# Mutating a minibinder against a Spirochaetales restriction endonuclease

The target is a restriction endonuclease from a Spirochaetales bacterium, possibly a single domain of it.

Target sequence: MNFKADRFVEELYSAYELFLLKNGKADGSDVFLDKLYPLLVPMARARKEYDKQAYAFDVARLFEEKELVLKNGKRFQFGPSRNINKALRILDSTGREHFLATIRFF

Starting binder: MSEREKISLMIDLALDVYELLKRLREDGDRIHRFSRKVYRIIKRAVKRGDEDFVSFLRAVYRVYREEFGFPSREEERELFRIFMRYAARGQ

Co-folded model of the target and the binder:
Amino acid sequence: MNFKADRFVEELYSAYELFLLKNGKADGSDVFLDKLYPLLVPMARARKEYDKQAYAFDVARLFEEKELVLKNGKRFQFGPSRNINKALRILDSTGREHFLATIRFF
Amino acid sequence: MSEREKISLMIDLALDVYELLKRLREDGDRIHRFSRKVYRIIKRAVKRGDEDFVSFLRAVYRVYREEFGFPSREEERELFRIFMRYAARGQ
């Protein structure tokens, strides 16, 4: 699989928009990453299965691209979690762990 | 039924159709394209304020036909079973 962060972030943003609409949340709200996964799955390009591990891997790759800007000019920001059980565990390029709970687009 | 509840039903329908297609089809790329088009229909319906659920179902079926052609009798029956379940709730 050739991961492309710019493609992934556009698909994630689409899932984020659907979540905001479904739940009546304001534009720019922090949204838990685990809530976006089920909305993303039908759009994500996958030959067989797009599981939580693949999602975490893609999020980890996006985390390394913090300067990336969406086609509509929006940027994104990850938020941490006090509750590790609600956070997505990722590894950065140096092998260091991060626990990401939310994302917002602004 | 509130506007948010109707939007939630549209999204839930899209997810159920996705799961059906995953069972019946092998072409992940077509399934993925179909789902993106359905999500686009939902967003446009919300923006226009067009909450006619029957019109939404017709649009979804049109996209289905565009991506997959004419369904088999069994596939069509399964698809419409999903449609009817959500149509009854979407009144």
């Amino acid at each position: 699989m050739n991961f492309k962060a710019d493609r992934f972030v556009e698909e994630l943003y689409s899932a984020y928009e659907l979540f905001l609409l479904k739940n009546g949340k304001a534009d720019g709200s922090d949204v838990f990453l685990d809530k976006l996964y089920p909305l993303l799955v039908p759009m994500a390009r996958a030959r067989k299965e797009y599981d939580k591990q693949a999602y975490a891997f893609d999020v980890a790759r996006l985390f390394e691209e913090k300067e990336l800007v969406l086609k509509n000019g929006k940027r994104f920001q990850f938020g941490p979690s006090r509750n590790i059980n609600k956070a997505l565990r990722i590894l950065d390029s140096t092998g260091r762990e991060h626990f990401l709970a939310t994302i917002r687009f602004f | 039924m509130s506007e948010r509840e109707k939007i939630s039903l549209m999204i839930d329908l899209a997810l159920d159709v996705y799961e059906l297609l995953k069972r019946l089809r092998e072409d992940g790329d077509r399934i993925h394209r179909f789902s993106r088009k359905v999500y686009r229909i939902i967003k446009r319906a919300v923006k226009r304020g067009d909450e006619d659920f029957v019109s939404f179902l017709r649009a979804v079926y049109r996209v289905y036909r565009e991506e997959f052609g004419f369904p088999s009798r069994e596939e069509e029956r399964e698809l419409f079973r999903i449609f009817m379940r959500y149509a009854a709730r979407g009144q």

Every structure and every change in binding described here is a computed prediction, not a measurement.

## Round 1: phenylalanine in place of Arg4, valine in place of Ile7

How does the starting binder fare with these mutations in its first helix?

Result: The pair is predicted to impair binding. Phe4 rests on target Gly24, as arginine did, and Val7 packs against target Leu21 and Lys22, where isoleucine only grazed Leu21. The binder's own Lys22 loses a hydrogen bond to the backbone of target Lys48. Neither mutation can be blamed alone, and the start remains the incumbent.

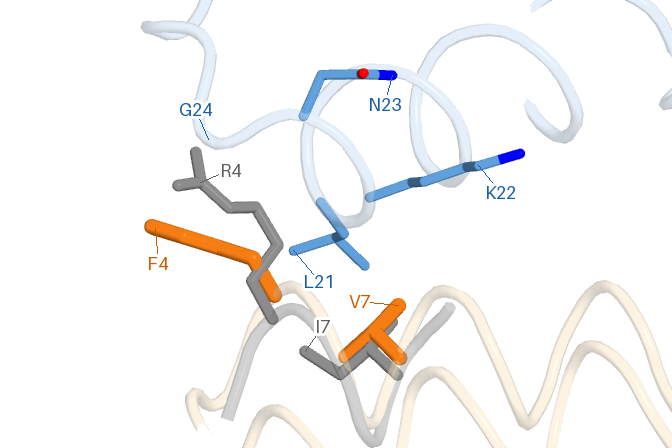
Phenylalanine in place of Arg4 and valine in place of Ile7 near target Leu21, Lys22 and Gly24, with old side chains gray, new ones orange and target residues blue. Here and below, any dashes link polar atoms that lie close in one sampled model; some don't hold up in repeat predictions, and the text doesn't count them.

## Round 2: glutamine in place of Arg4, serine in place of His32

What do neutral, polar side chains do in the first and second helices?

Result: This design comes out ahead in the prediction and becomes the incumbent. Gln4 only brushes the target. His32 lay on target Pro42 and hydrogen-bonded to the Ala44 backbone; Ser32 bonds to the Met43 backbone instead, and binder Ser35 gains a bond to the Pro42 backbone. A small side chain may let the helix settle closer, although the mutations share the credit.

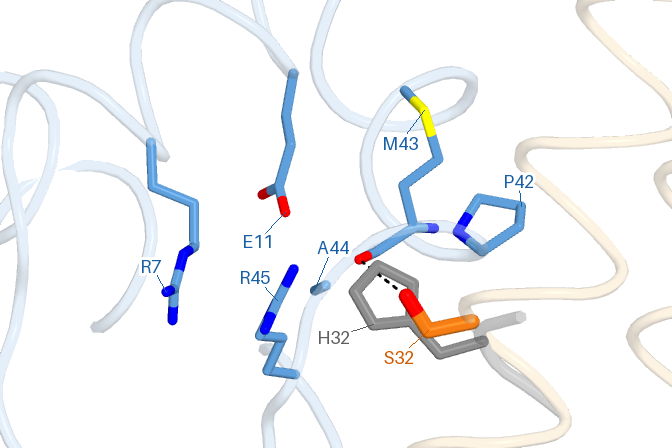
Serine in place of His32, near target Pro42, Met43 and Ala44.

## Round 3: threonine in place of Ile7, leucine in place of Ser35

What if one binder position turns polar and another nonpolar?

Result: Binding is predicted to be greatly impaired, so the incumbent stays. Position 7 shifts its contact from target Leu21 to Lys22. Leu35 still touches target Pro42 but has no hydroxyl to bond with its backbone, a plausible part of the cost.

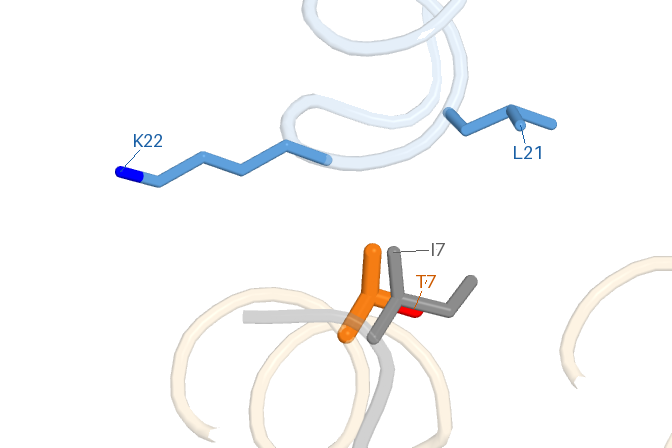
Threonine in place of Ile7, beside target Leu21 and Lys22.

## Round 4: tyrosine in place of Lys22, aspartate in place of Tyr39, leucine in place of Val46

How does the binder respond to this combination?

Result: It falls far behind in the prediction and is dropped. No reliable bound arrangement emerges, so the new contacts are unknown. In the incumbent, Tyr39 lies against target Leu18, Leu39 and Met43 and hydrogen-bonds to the Leu39 backbone. Putting a charge in that oily patch is a likely culprit, though untested alone.

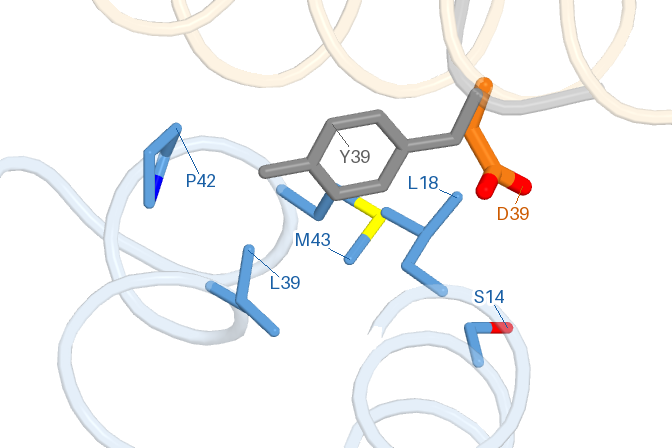
Aspartate in place of Tyr39, near target Leu18, Leu39 and Met43.

## Round 5: glutamate in place of Ser32, tyrosine in place of Ser35

What follows when both second-helix serines grow larger?

Result: The prediction shows binding sharply impaired, and the serines stay. Glu32 forms a salt bridge with target Arg7 but also approaches the like-charged Glu11. The serines' hydrogen bonds to the target backbone at Pro42 and Met43 disappear, and a new charge pair apparently cannot compensate.

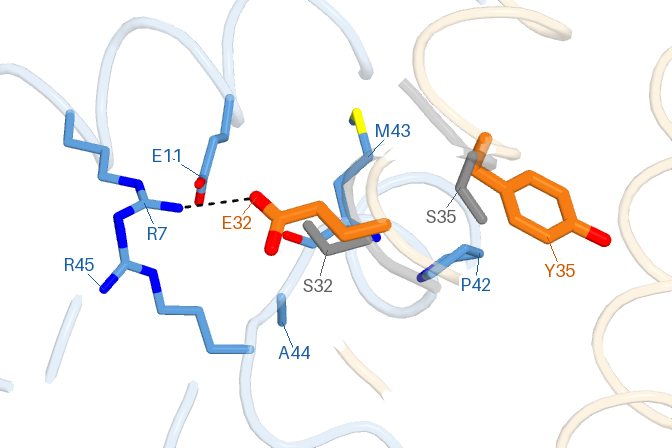
Glutamate in place of Ser32 and tyrosine in place of Ser35, near target Arg7, Glu11, Pro42 and Met43.

## Round 6: proline in place of Asp12, phenylalanine in place of Tyr18, tryptophan in place of Tyr39

How do these ring-bearing replacements compare with the incumbent?

Result: They come out far behind in the prediction and are discarded. Trp39 preserves tyrosine's contacts, backbone hydrogen bond included. However, Pro12 forfeits the salt bridge to target Lys22, and Phe18 keeps target Pro42 but loses Val41. Proline also tends to disrupt helices, so tryptophan need not be the cause.

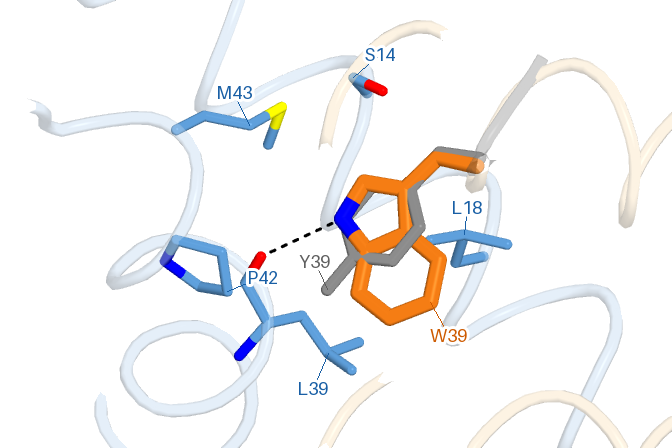
Tryptophan in place of Tyr39, near target Leu18, Leu39 and Met43.

## Round 7: phenylalanine in place of Ile11, asparagine in place of Lys43

What happens when one binder side chain grows and another shortens?

Result: Predicted binding is severely impaired, and the incumbent holds. The variant cannot be placed on the target with confidence. Ile11 had nestled against target Leu18 and Lys22, while Lys43 hydrogen-bonded to target Ser14 and paired with Glu17. The rigid ring may crowd its site, but the two effects cannot be separated.

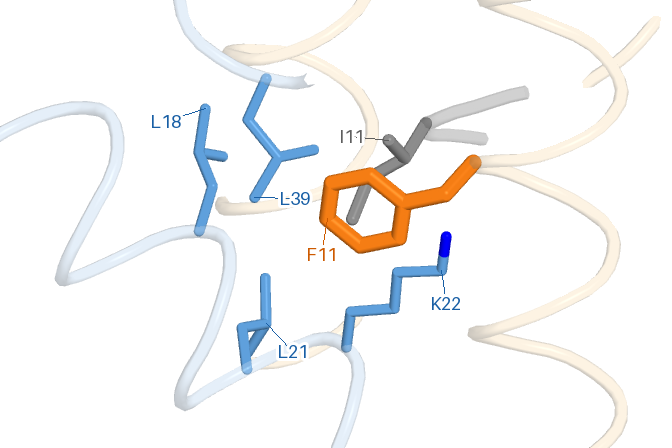
Phenylalanine in place of Ile11, near target Leu18, Leu21 and Lys22.

## Round 8: phenylalanine in place of Tyr18, arginine in place of Lys43

What comes of giving the binder two chemically similar substitutes?

Result: The design comes out about level in the prediction, leaving the incumbent in place. Arg43 keeps the hydrogen bond to target Ser14 and the salt bridge to Glu17, though it packs less closely. Phe18 again loses target Val41, while binder Gln4 and Ser8 gain hydrogen bonds. Both mutations seem tolerable, unless their effects cancel.

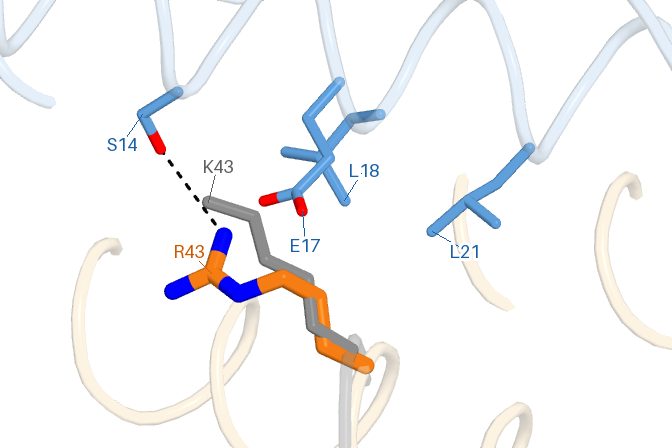
Arginine in place of Lys43, near target Ser14 and Glu17.

## Round 9: tryptophan in place of Gln4, arginine in place of Ser8, phenylalanine in place of Tyr39

Where does this set of mutations leave the binder?

Result: It lands far behind in the prediction and is not kept. Trp4 lies on target Asn23 and Gly24, and Arg8 on target Lys22. Phe39 stays in the hydrophobic patch but, lacking a hydroxyl, cannot bond to the target's Leu39 backbone. Binder Ser32 and Ser35 lose their backbone bonds too, suggesting that the second helix sits less well.

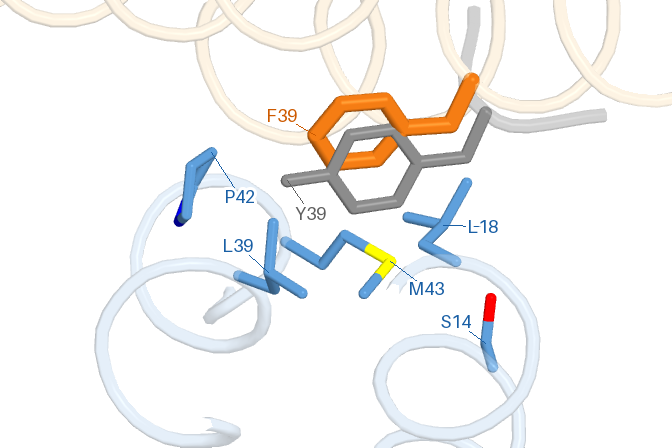
Phenylalanine in place of Tyr39, near target Leu18, Leu39, Pro42 and Met43.

## Round 10: phenylalanine in place of Tyr18, leucine in place of Ser32

What is the effect of making both binder positions more hydrophobic?

Result: The mutations are predicted to impair binding greatly, so the incumbent stands. Leu32 touches target Met43 and Arg45 but gives up serine's backbone hydrogen bond, and binder Lys43 loses its bond to target Ser14. Since Phe18 appeared tolerable in round 8, leucine is the likelier cause.

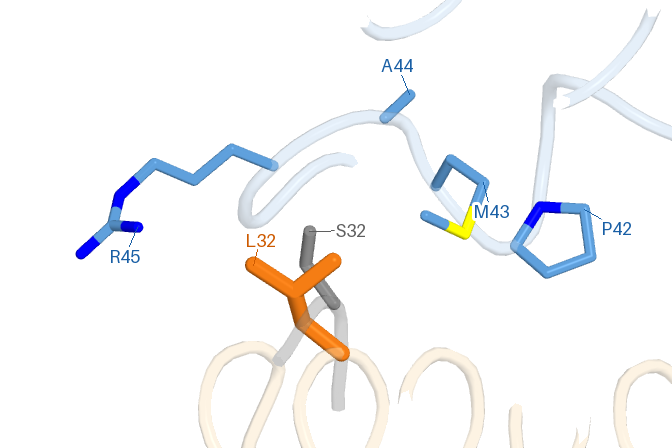
Leucine in place of Ser32, near target Met43 and Arg45.

## Round 11: tyrosine in place of Asp29, leucine in place of Val46

How does added bulk toward either end of the second helix play out?

Result: This variant comes out behind in the prediction and is set aside. Tyr29 reaches target Ala46, where aspartate had no lasting contact. Leu46 meets target Leu21 as valine did, but binder Ile7 loses its hold on that residue. The larger side chain may crowd this end, though the contacts do not settle it.

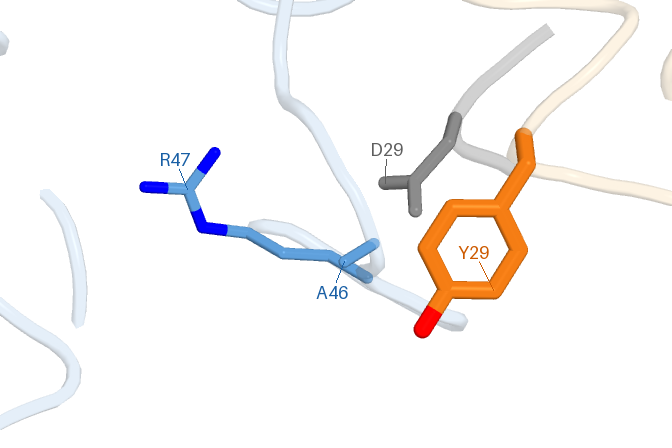
Tyrosine in place of Asp29, beside target Ala46 and Arg47.

## Round 12: glutamate in place of Ile31, leucine in place of Tyr39

What do an acid and an aliphatic side chain do in the second helix?

Result: Predicted binding is heavily impaired, and neither is retained. Ile31 skimmed target Pro42, whereas Glu31 makes no stable contact. Binder Leu39 still touches target Leu18 and Met43 but loses both the packing and the hydrogen bond at target Leu39. Binder Ser32 also leaves Met43, so hydrophobicity alone seems insufficient at position 39.

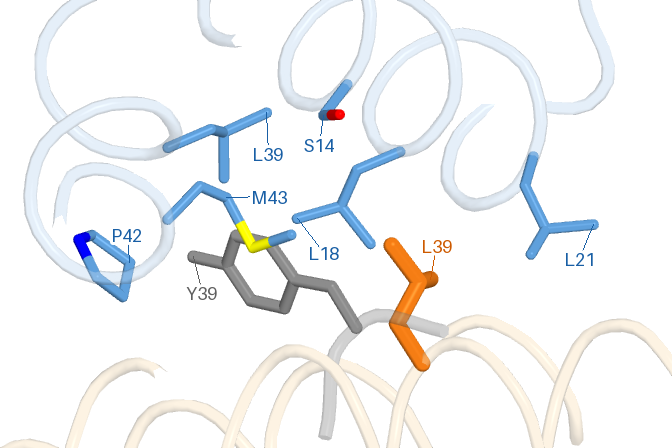
Leucine in place of Tyr39, near target Leu18, Leu39 and Met43.

## Round 13: glutamate in place of Leu15, phenylalanine in place of Tyr18

How does the first helix take these neighboring mutations?

Result: The design trails far behind in the prediction, and the incumbent continues. Leu15 rested on target Pro42; Glu15 only grazes target Leu39, and binder Ile11 loses target Leu18. Phe18 sheds Val41 as before. Given round 8, the charge beside a nonpolar surface is the stronger suspect.

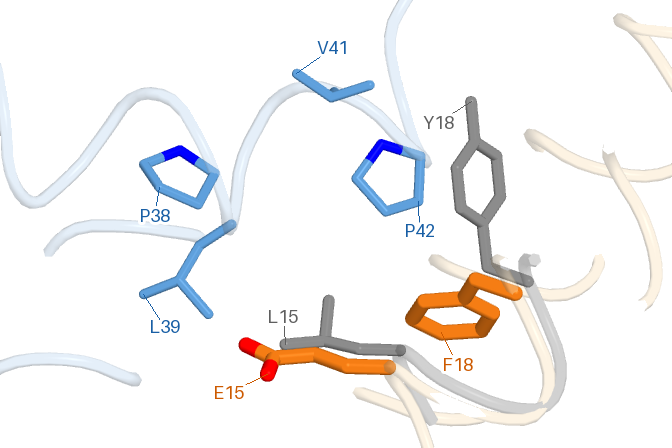
Glutamate in place of Leu15 and phenylalanine in place of Tyr18, near target Leu39, Val41 and Pro42.

## Round 14: leucine in place of Lys43, valine in place of Phe53

What results from these mutations in the second and third helices?

Result: They are predicted to improve binding, and both enter the incumbent. Leu43 surrenders the hydrogen bond to target Ser14 and the salt bridge to Glu17 but still packs against Glu17 and Leu18. Exposed charge pairs often gain little over contact with water, which may explain why they are dispensable here. Position 53 has no lasting target contact either way, though it could act through the fold.

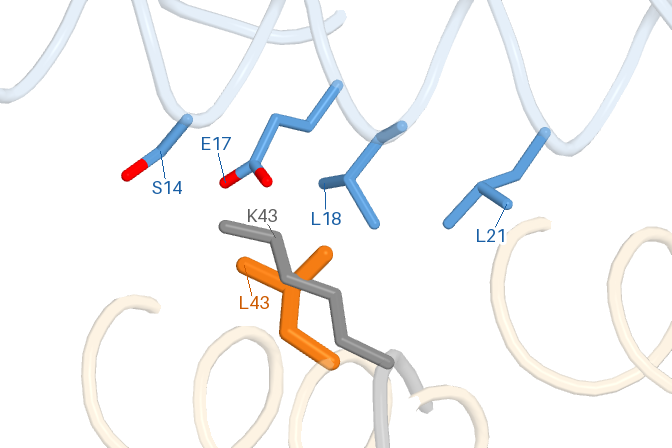
Leucine in place of Lys43, near target Ser14, Glu17 and Leu18.

## Round 15: histidine in place of Arg36, alanine in place of Val46, valine in place of Glu75

How do these smaller side chains compare with the incumbent's?

Result: Together they come out ahead in the prediction and are carried forward. His36 keeps arginine's contact with target Met43 and adds a hydrogen bond to Glu11. Ala46 still reaches target Leu21, and binder Ser35 now packs on Met43. Val75, in the fourth helix, makes no stable target contact. The new bond may help, but no mutation is isolated.

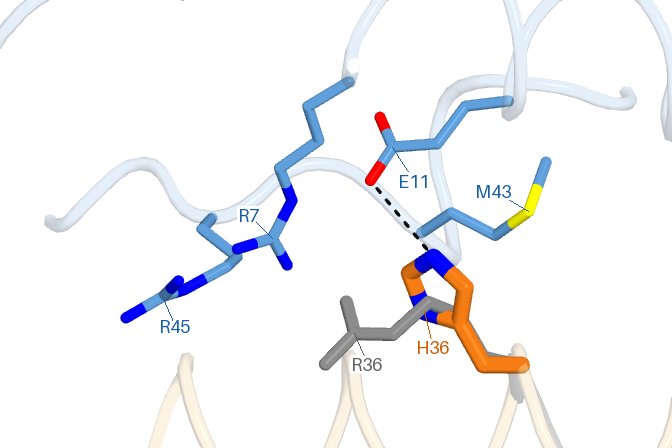
Histidine in place of Arg36, near target Glu11 and Met43.

## Round 16: lysine in place of His36, alanine in place of Leu43

What happens when the second helix gains a charge and loses some bulk?

Result: Predicted binding is essentially unchanged, so the incumbent is retained. Lys36 makes a salt bridge with target Glu11 but sits near the positive Arg7, which may offset it. Ala43 only brushes the surface leucine covered. Elsewhere, binder Leu15 packs on target Pro42, while Asp12 loses its salt bridge to target Lys22.

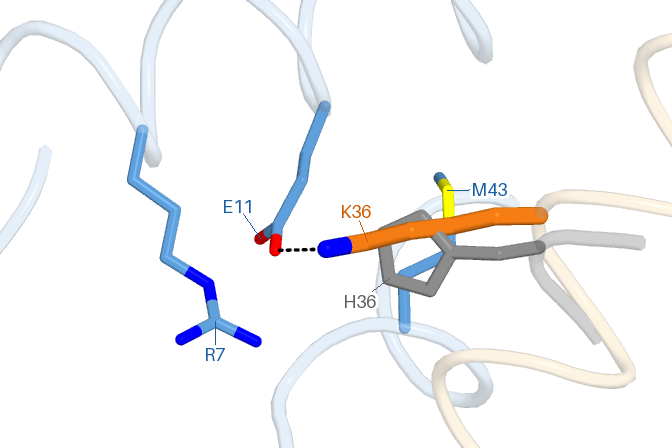
Lysine in place of His36, near target Arg7, Glu11 and Met43.

## Round 17: phenylalanine in place of Tyr18, lysine in place of Ala46

How does the binder fare with this pairing across its first two helices?

Result: A large impairment of binding is predicted, and the incumbent stays. Phe18 once more loses target Val41, and Lys46 lies against target Leu21. A long, charged side chain probably suits that leucine poorly, although Phe18 may contribute.

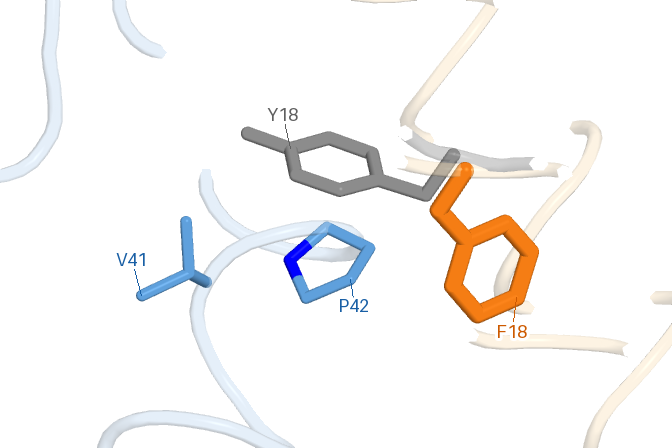
Phenylalanine in place of Tyr18, beside target Val41 and Pro42.

## The final design

The best design comes from round 15 and includes the mutations of rounds 2 and 14. It differs from the start at Gln4, Ser32, His36, Leu43, Ala46, Val53 and Val75. It comes out far ahead of the start in the prediction, with a confidently modelled interface.

Final binder: MSEQEKISLMIDLALDVYELLKRLREDGDRISRFSHKVYRIILRAAKRGDEDVVSFLRAVYRVYREEFGFPSREVERELFRIFMRYAARGQ

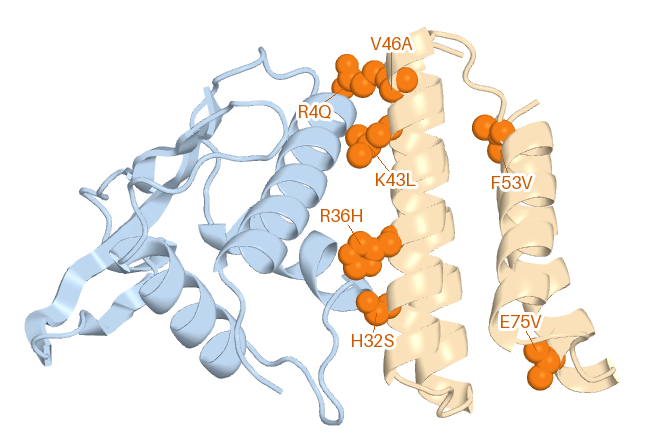
The final complex, with the target pale blue, the binder pale orange and side chains that differ from the start as orange spheres.

## What this target wants from a binder

Because mutations came in groups, these preferences are inferences. The predictions favor binder Tyr39 as an anchor, its ring on target Leu18, Leu39 and Met43 and its hydroxyl bonded to the backbone. Small serines at binder positions 32 and 35 bond to the target backbone at Met43 and Pro42, and His36 reaches target Glu11.

Around target Leu18 and Leu21, the predictions favor modest nonpolar side chains: binder Ile7, Ile11, Ile42, Leu43 and Ala46. Position 43 needs no salt bridge. Binder Gln4 and Asp12 supply polar partners for target Lys22, Asp29 pairs with target Arg45, and Tyr18 covers target Val41 and Pro42.

The predictions argue against bulk at binder positions 4, 32, 35 and 46, proline at 12, and charges facing nonpolar surface at 15, 39 or 46. They also caution against losing the hydrogen bonds to the target's backbone.